Client: The site on this target, a putative 3-methyladenine DNA glycosylase from the TACK group of archaea, mixes acidic loops with arginines and exposed hydrophobic side chains. How can a nanobody cover the greasy parts while satisfying the charges between them?

The target sequence is: MERLLSKRFFERDPAVVAEELLGKVIIRNLEGSILKGMIVETEAYYGAEDPASRARRGKLPHNRLMWEDPGTVFVYVVHGNNLFNVVTMPRGIPSAVLIRAVRPLEGIDTMMRNRKVKDLRNLANGPGKLCEALGITRDLNGLKVYDPKSPLRIVDSGITGLEVARSHRIGVREDLETPLRFYVRGSEFVCRNTPSRHKSLL

The starting nanobody is: EVQLVESGGGLVQAGGSLRLSCVASGINISKYILAWYRQPPGNERDWVATILKSSTYYADSVKGRFTVSRDNAKNTLYLQMNSLEPEDTATYYCWDLSNKIWGQGTLVTVSS

Backbone model:
Amino acid sequence: MERLLSKRFFERDPAVVAEELLGKVIIRNLEGSILKGMIVETEAYYGAEDPASRARRGKLPHNRLMWEDPGTVFVYVVHGNNLFNVVTMPRGIPSAVLIRAVRPLEGIDTMMRNRKVKDLRNLANGPGKLCEALGITRDLNGLKVYDPKSPLRIVDSGITGLEVARSHRIGVREDLETPLRFYVRGSEFVCRNTPSRHKSLL
Amino acid sequence: EVQLVESGGGLVQAGGSLRLSCVASGINISKYILAWYRQPPGNERDWVATILKSSTYYADSVKGRFTVSRDNAKNTLYLQMNSLEPEDTATYYCWDLSNKIWGQGTLVTVSS
Repeated sequence: MERLLSKRFFERDPAVVAEELLGKVIIRNLEGSILKGMIVETEAYYGAEDPASRARRGKLPHNRLMWEDPGTVFVYVVHGNNLFNVVTMPRGIPSAVLIRAVRPLEGIDTMMRNRKVKDLRNLANGPGKLCEALGITRDLNGLKVYDPKSPLRIVDSGITGLEVARSHRIGVREDLETPLRFYVRGSEFVCRNTPSRHKSLL
Repeated sequence: EVQLVESGGGLVQAGGSLRLSCVASGINISKYILAWYRQPPGNERDWVATILKSSTYYADSVKGRFTVSRDNAKNTLYLQMNSLEPEDTATYYCWDLSNKIWGQGTLVTVSS
């Protein structure tokens, strides 16, 4: 049984949300096609004193959504790649979780067409890859992932028993001492720590 | 070895105040993200507050009433709790996100 995550789920510390999003399922309605992927890798981002955050220098036109209600979709583009973030914490506090990888569950043929690859493990094992596979672009900015009418939603499907591993964030120029990357230990669908095309996640 | 030791809990009347302390050893708290959580009787642990360097973040249920702070010289994290309500009754835990270390907890009981 799939249950939409609530606004309150996202209205918390980004590190807590990032970890608890592991095993949750993204549902994407792409022009009538239903695509699903289980989240297997996330990163948490804070505001002013987080050197890797897009919000580190304050509110600007390109990052304004980070100050919006929790659960708001925030997608930005770096070197041609869409990067899907979900806003966290109460409105007015900038923070977000970056979704870095998903395990494909449903709509795999469509994902293969979108990605022009046939290897299941290579469909969505990276932040740009999952956005391409699921058709996630800036057009979705401002939607709420807990809105039942949204074409991009996040649900709890009852998946349990996942072992969480942690590391420092990948592809950042400067990081905090606290490890803020979360992933499912042993999952073949996690990004393999290849050099990110996305240096400016910073 | 990293340890976190909470203190300062107790029984207080509604509207009252308490200050919780979390003394850390084996880490330099100035470098890490630290948080307060609470576990109401019979319920799961809830996030209360987070401190990152000098930036502080609060759950809506405690914003304006609770203040998280730290004293780097004493390697101690604080939670000042004002205008306490019976709903604030819980065991309060200090949490070190980096090392995934909990303290033993300190019980706060708010009576009406």

Consultant: All the structures and outcomes here come from computation, and none from experiment. Numbering runs sequentially along each chain, with no antibody scheme. Each variant is compared with the template, the best design up to that point.

At the start, the binder's CDR1 lies against target Glu177 and Thr178, CDR2 around Tyr46 and Glu49, and CDR3 near Arg166. Framework residues Tyr37 and Trp47 cover target Val16, Arg12, Asp13 and Met89.

Client: With Ser98→Ala, is the binder predicted to become less sticky?

Consultant: No, about equally sticky, so the template stays. In CDR3, Ser98 hydrogen-bonds to target Thr178 and rests against it. Alanine keeps only the packing, which suggests that the hydroxyl adds little.

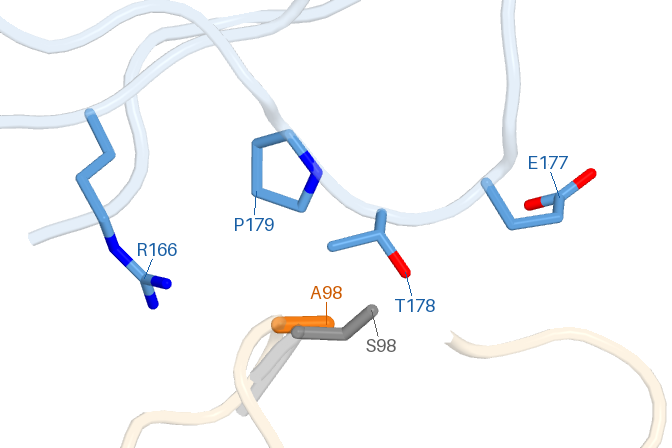
Ser98→Ala near target Arg166 and Thr178, with the old side chain gray, the new one orange and target residues blue. Throughout, dashed lines are the polar contacts of just the one model drawn; the description keeps to bonds found in a majority of the models.

Client: If Thr50→Val + Tyr57→Ser were the only difference from the template, would predicted binding remain the same?

Consultant: No, it would fall sharply. In CDR2, Thr50 hydrogen-bonds to target Asp13, while Tyr57 lies across Tyr46, Met89 and Ile93. Valine has no hydroxyl and serine no ring, but the variant has no reliable pose, and the two effects cannot be separated.

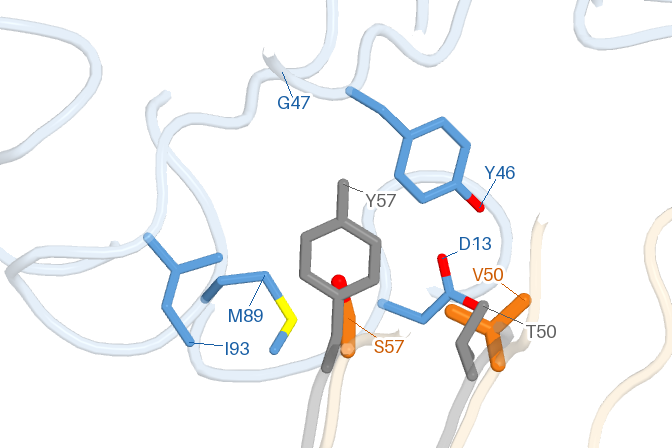
Thr50→Val + Tyr57→Ser with target Asp13, Tyr46, Met89 and Ile93.

Client: What consequence does Ser55→Ala have?

Consultant: Predicted binding becomes stronger, and this is the new template. Ser55 in CDR2 hydrogen-bonds to target Glu49 through both side chain and backbone. Alanine keeps the backbone bond and nestles against Ala48 and Glu49. Binder Lys53 trades packing on Glu49 for a backbone hydrogen bond, and Tyr57 gains bonds to the backbone of target Gly47 and Ala48. The methyl group seems to let the loop seat better.

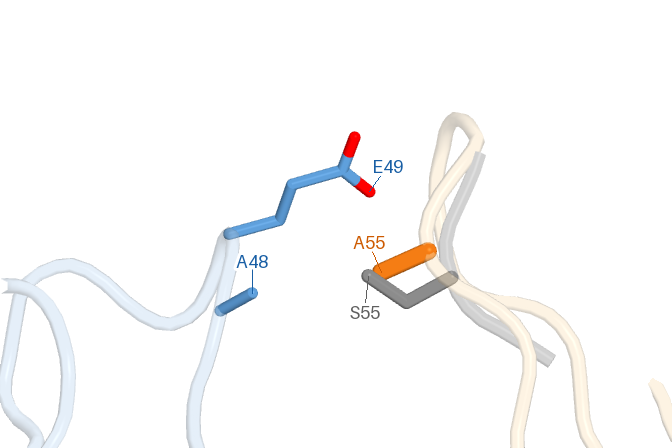
Ser55→Ala beside target Ala48 and Glu49.

Client: Suppose I say that Tyr57→Glu would impair recognition. True?

Consultant: True, predicted recognition is severely impaired. Of the tyrosine's contacts, glutamate retains only target Ile93, and CDR1 loses contacts with Glu177 and Thr178 too. Binder Trp47 reaches Ile93, without making up the loss. A carboxylate is probably a poor cover for this largely hydrophobic patch.

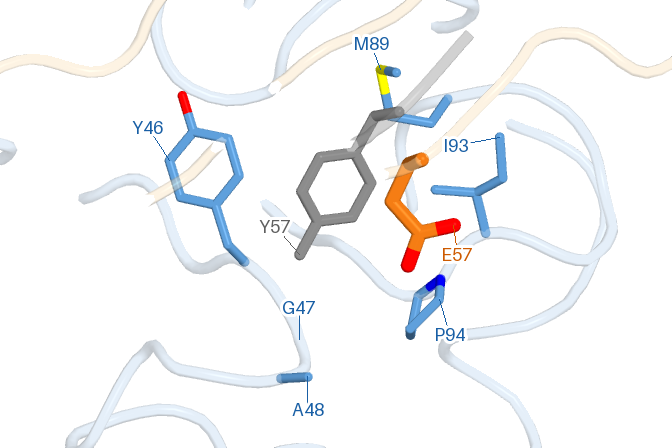
Tyr57→Glu with target Tyr46, Gly47, Ala48, Met89 and Ile93.

Client: I'm curious whether Ser54→Tyr + Asn99→Tyr leaves the target bound more firmly.

Consultant: No, less firmly, by prediction. In CDR2, Tyr54 keeps the backbone bond to target Glu49 but replaces serine's side-chain bond with packing. Binder Ala55 leaves Ala48, and Tyr57 loses both bonds to the target backbone. Position 99 in CDR3 only grazes Arg166 either way. The visible changes are in CDR2, though neither substitution is isolated.

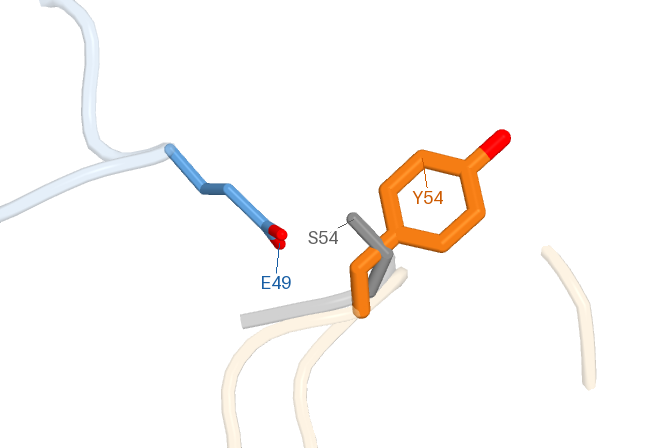
Ser54→Tyr beside target Glu49.

Client: Would Thr50→Arg + Ala55→Tyr be a gain or a loss?

Consultant: A predicted loss. Arg50 replaces a hydrogen bond to target Asp13 with salt bridges to Asp13 and Glu49, and touches Tyr46. Tyr55 still packs against Ala48 and Glu49 but loses its backbone bond. Although neighbours gain some contacts, binder Ile33 loses its bond to Thr178 and its contact with Leu180, and Leu52 leaves Tyr46. The added bulk may displace more than the salt bridges repay.

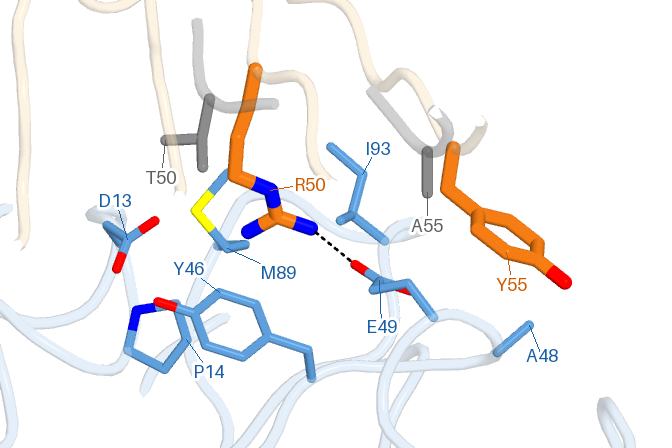
Thr50→Arg + Ala55→Tyr with target Asp13, Tyr46, Ala48 and Glu49.

Client: Does Lys31→Glu + Ala55→Asn make the binder less sticky?

Consultant: Yes, far less sticky in the prediction. Lys31 in CDR1 rests on target Glu177, whereas Glu31 hardly reaches it, and binder Tyr32 lets go of it too. Asn55 keeps its hold on Glu49 but leaves Ala48, while Lys53 loses its bond to Glu49 and Tyr57 its bond to Gly47. Repulsion between glutamates and a disturbed CDR2 could both contribute.

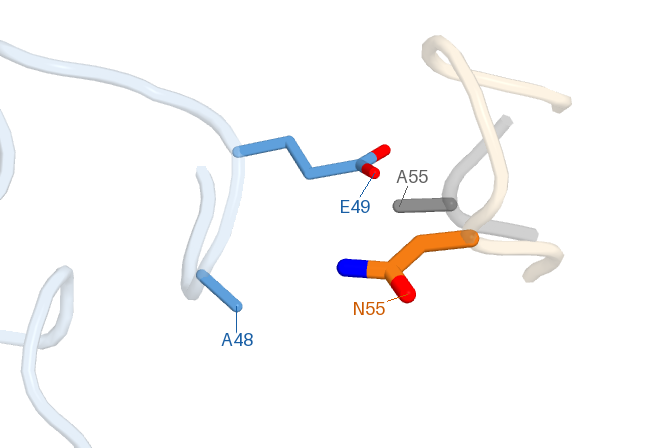
Ala55→Asn beside target Ala48 and Glu49.

Client: With only Ser54→Tyr + Ala55→His changed, would binding remain the same?

Consultant: No, it is expected to decrease. Tyr54 again gives up the side-chain bond to target Glu49. His55 makes one of its own but leaves Ala48. Binder Tyr57 loses Tyr46 and its bond to Gly47, and Lys31 slips off Glu177. This turn appears to suit small residues, although larger ones have appeared only in paired substitutions.

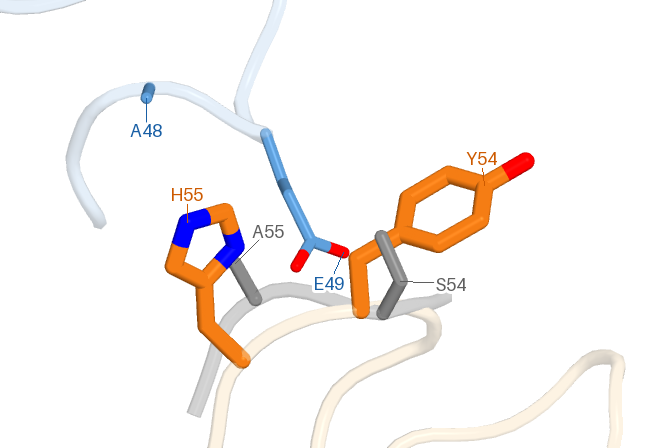
Ser54→Tyr + Ala55→His beside target Ala48 and Glu49.

Client: What does Tyr57→Asn do to binding?

Consultant: It weakens it, according to the prediction. Asparagine still touches target Met89 and Ile93, but loses Tyr46 and the bonds to Gly47 and Ala48. It is presumably too short to span the patch.

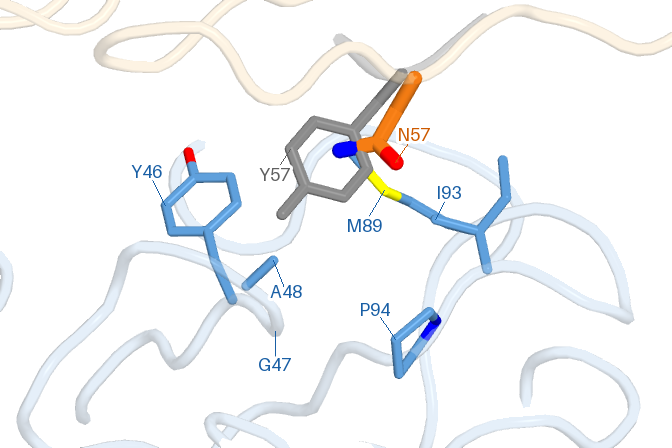
Tyr57→Asn with target Tyr46, Gly47, Ala48, Met89 and Ile93.

Client: Is it true that Tyr57→Gln would impair recognition?

Consultant: True, and the predicted loss is large. Glutamine keeps only target Ile93, as glutamate does. Since it is neutral, charge alone is unlikely to explain the glutamate result, and the missing ring and hydroxyl are the common factor.

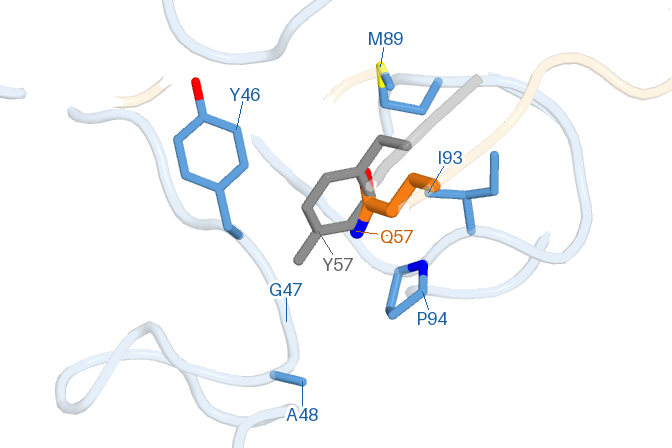
Tyr57→Gln with target Tyr46, Gly47, Ala48, Met89 and Ile93.

Client: Does Ile33→Arg hold the target more firmly than the template does?

Consultant: No, it is predicted to hold it much less firmly. Ile33 in CDR1 fits against target Tyr46, Thr178 and Leu180, with a backbone bond to Thr178. The arginine variant has no trustworthy pose, but a long, charged side chain is plausibly hard to accommodate in that mostly nonpolar space.

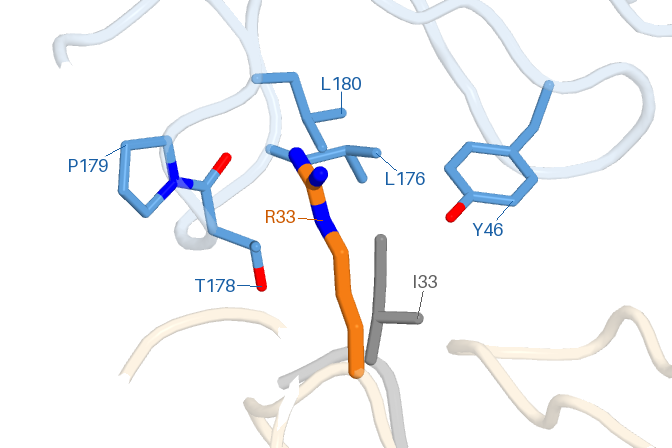
Ile33→Arg, laid onto the template's pose, with target Tyr46, Thr178 and Leu180.

Client: Is Lys31→Arg + Lys100→Tyr a gain or a loss?

Consultant: Neither, in the prediction, so it is not carried forward. Arg31 rests on target Glu177 as lysine does. In CDR3, Tyr100 exchanges the salt bridge with Glu19 for a hydrogen bond and packing, and still lies against Arg166. These look like even trades, though opposing effects could cancel.

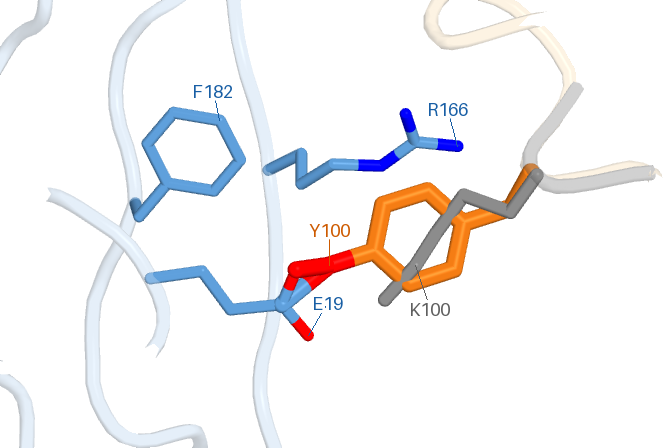
Lys100→Tyr with target Glu19, Arg166 and Phe182.

Client: Does the binder become less sticky with Tyr57→Leu?

Consultant: Yes, predicted binding drops steeply. Leucine touches target Tyr46 and Met89 but misses Ile93 and cannot bond to Gly47 or Ala48. Binder Leu52 and Ala55 also lose packing on the Glu49 loop. Hydrophobicity alone seems insufficient, since tyrosine offers both a broad ring and a hydroxyl. The contacts do not clearly explain why asparagine suffers least.

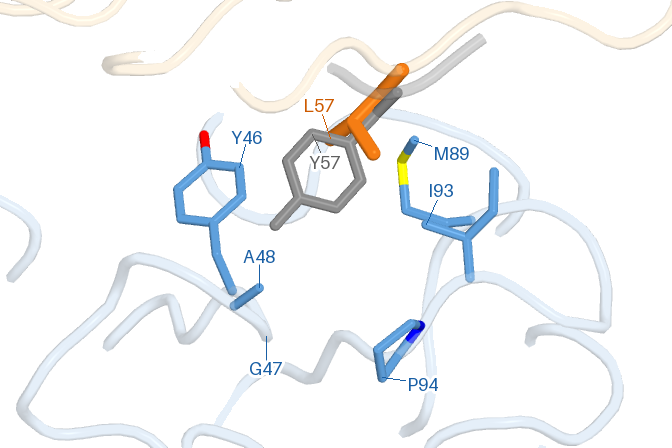
Tyr57→Leu with target Tyr46, Gly47, Ala48, Met89 and Ile93.

Client: If Leu97→Glu were the only change, would binding stay the same?

Consultant: No, it is predicted to increase, and this becomes the template. Leu97 in CDR3 packs against target Ala15 and Thr178, with a backbone bond to Arg166. Glutamate keeps all of that and adds a salt bridge to Arg166, which apparently outweighs bringing a negative charge near target Glu19.

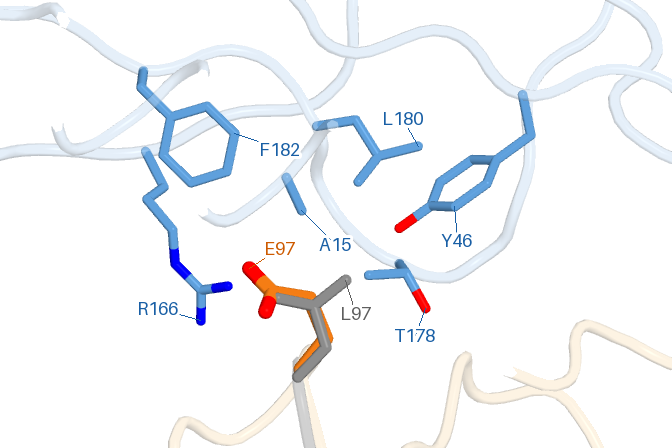
Leu97→Glu with target Ala15, Arg166 and Thr178.

Client: What consequence does Ser98→Ala + Asn99→His have?

Consultant: Predicted binding becomes stronger, and both substitutions are kept. Ala98 loses the hydrogen bond to target Thr178 but retains the packing and a backbone bond to Arg166. Asn99 only brushes Arg166, and His99 has no steady contact. Binder Trp47 loses contact with Pro90. None of this explains the gain. Ser98→Ala alone is neutral on the starting design, but the template has changed since, so neither substitution can take the credit.

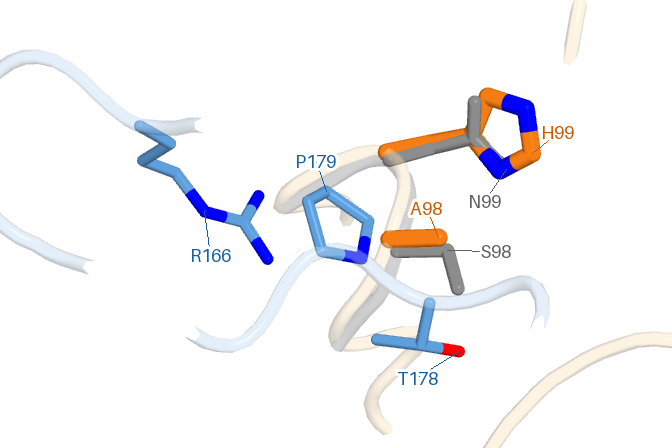
Ser98→Ala + Asn99→His near target Arg166, Thr178 and Pro179.

Client: Which design is best overall?

Consultant: The one carrying Ser55→Ala + Leu97→Glu + Ser98→Ala + Asn99→His. It is predicted to bind far better than the start, with a confidently modelled interface.

Its sequence is: EVQLVESGGGLVQAGGSLRLSCVASGINISKYILAWYRQPPGNERDWVATILKSATYYADSVKGRFTVSRDNAKNTLYLQMNSLEPEDTATYYCWDEAHKIWGQGTLVTVSS

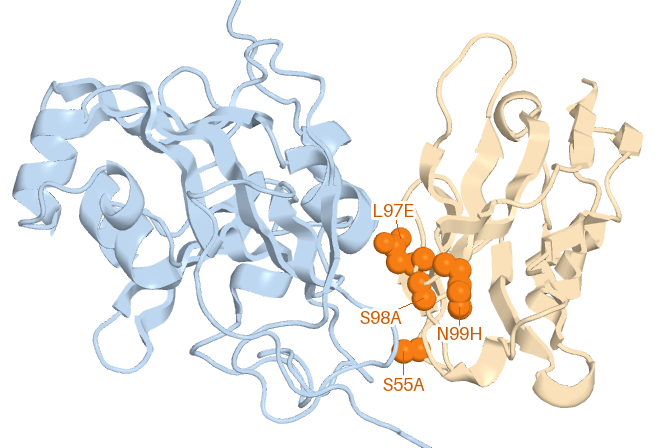
The final complex, with the target pale blue, the binder pale orange and side chains that differ from the start as orange spheres.

Client: So what does this target want from a binder?

Consultant: The predictions favor two anchors: tyrosine at binder position 57, spanning target Tyr46, Met89 and Ile93 while bonding to the loop backbone, and a compact hydrophobic residue such as Ile33 against Tyr46, Thr178 and Leu180. Around target Glu49 they favor backbone hydrogen bonds from a small-residue turn, Ser54 and Ala55. Binder Thr50 supplies a hydroxyl to Asp13, though its value is never isolated.

Near target Arg166 they favor glutamate at position 97, with some doubt about the reason, because its salt bridge does not persist in the final model while its backbone bond does. Ala98 with His99 is favored as a pair, and positions 31 and 100 tolerate arginine and tyrosine together.

They argue against replacing Tyr57, putting arginine at 33 and, less certainly, adding bulk at 50, 54 or 55 or an acid at 31. Extra salt bridges or hydrogen bonds are not favored when they come at the cost of the anchors' contacts.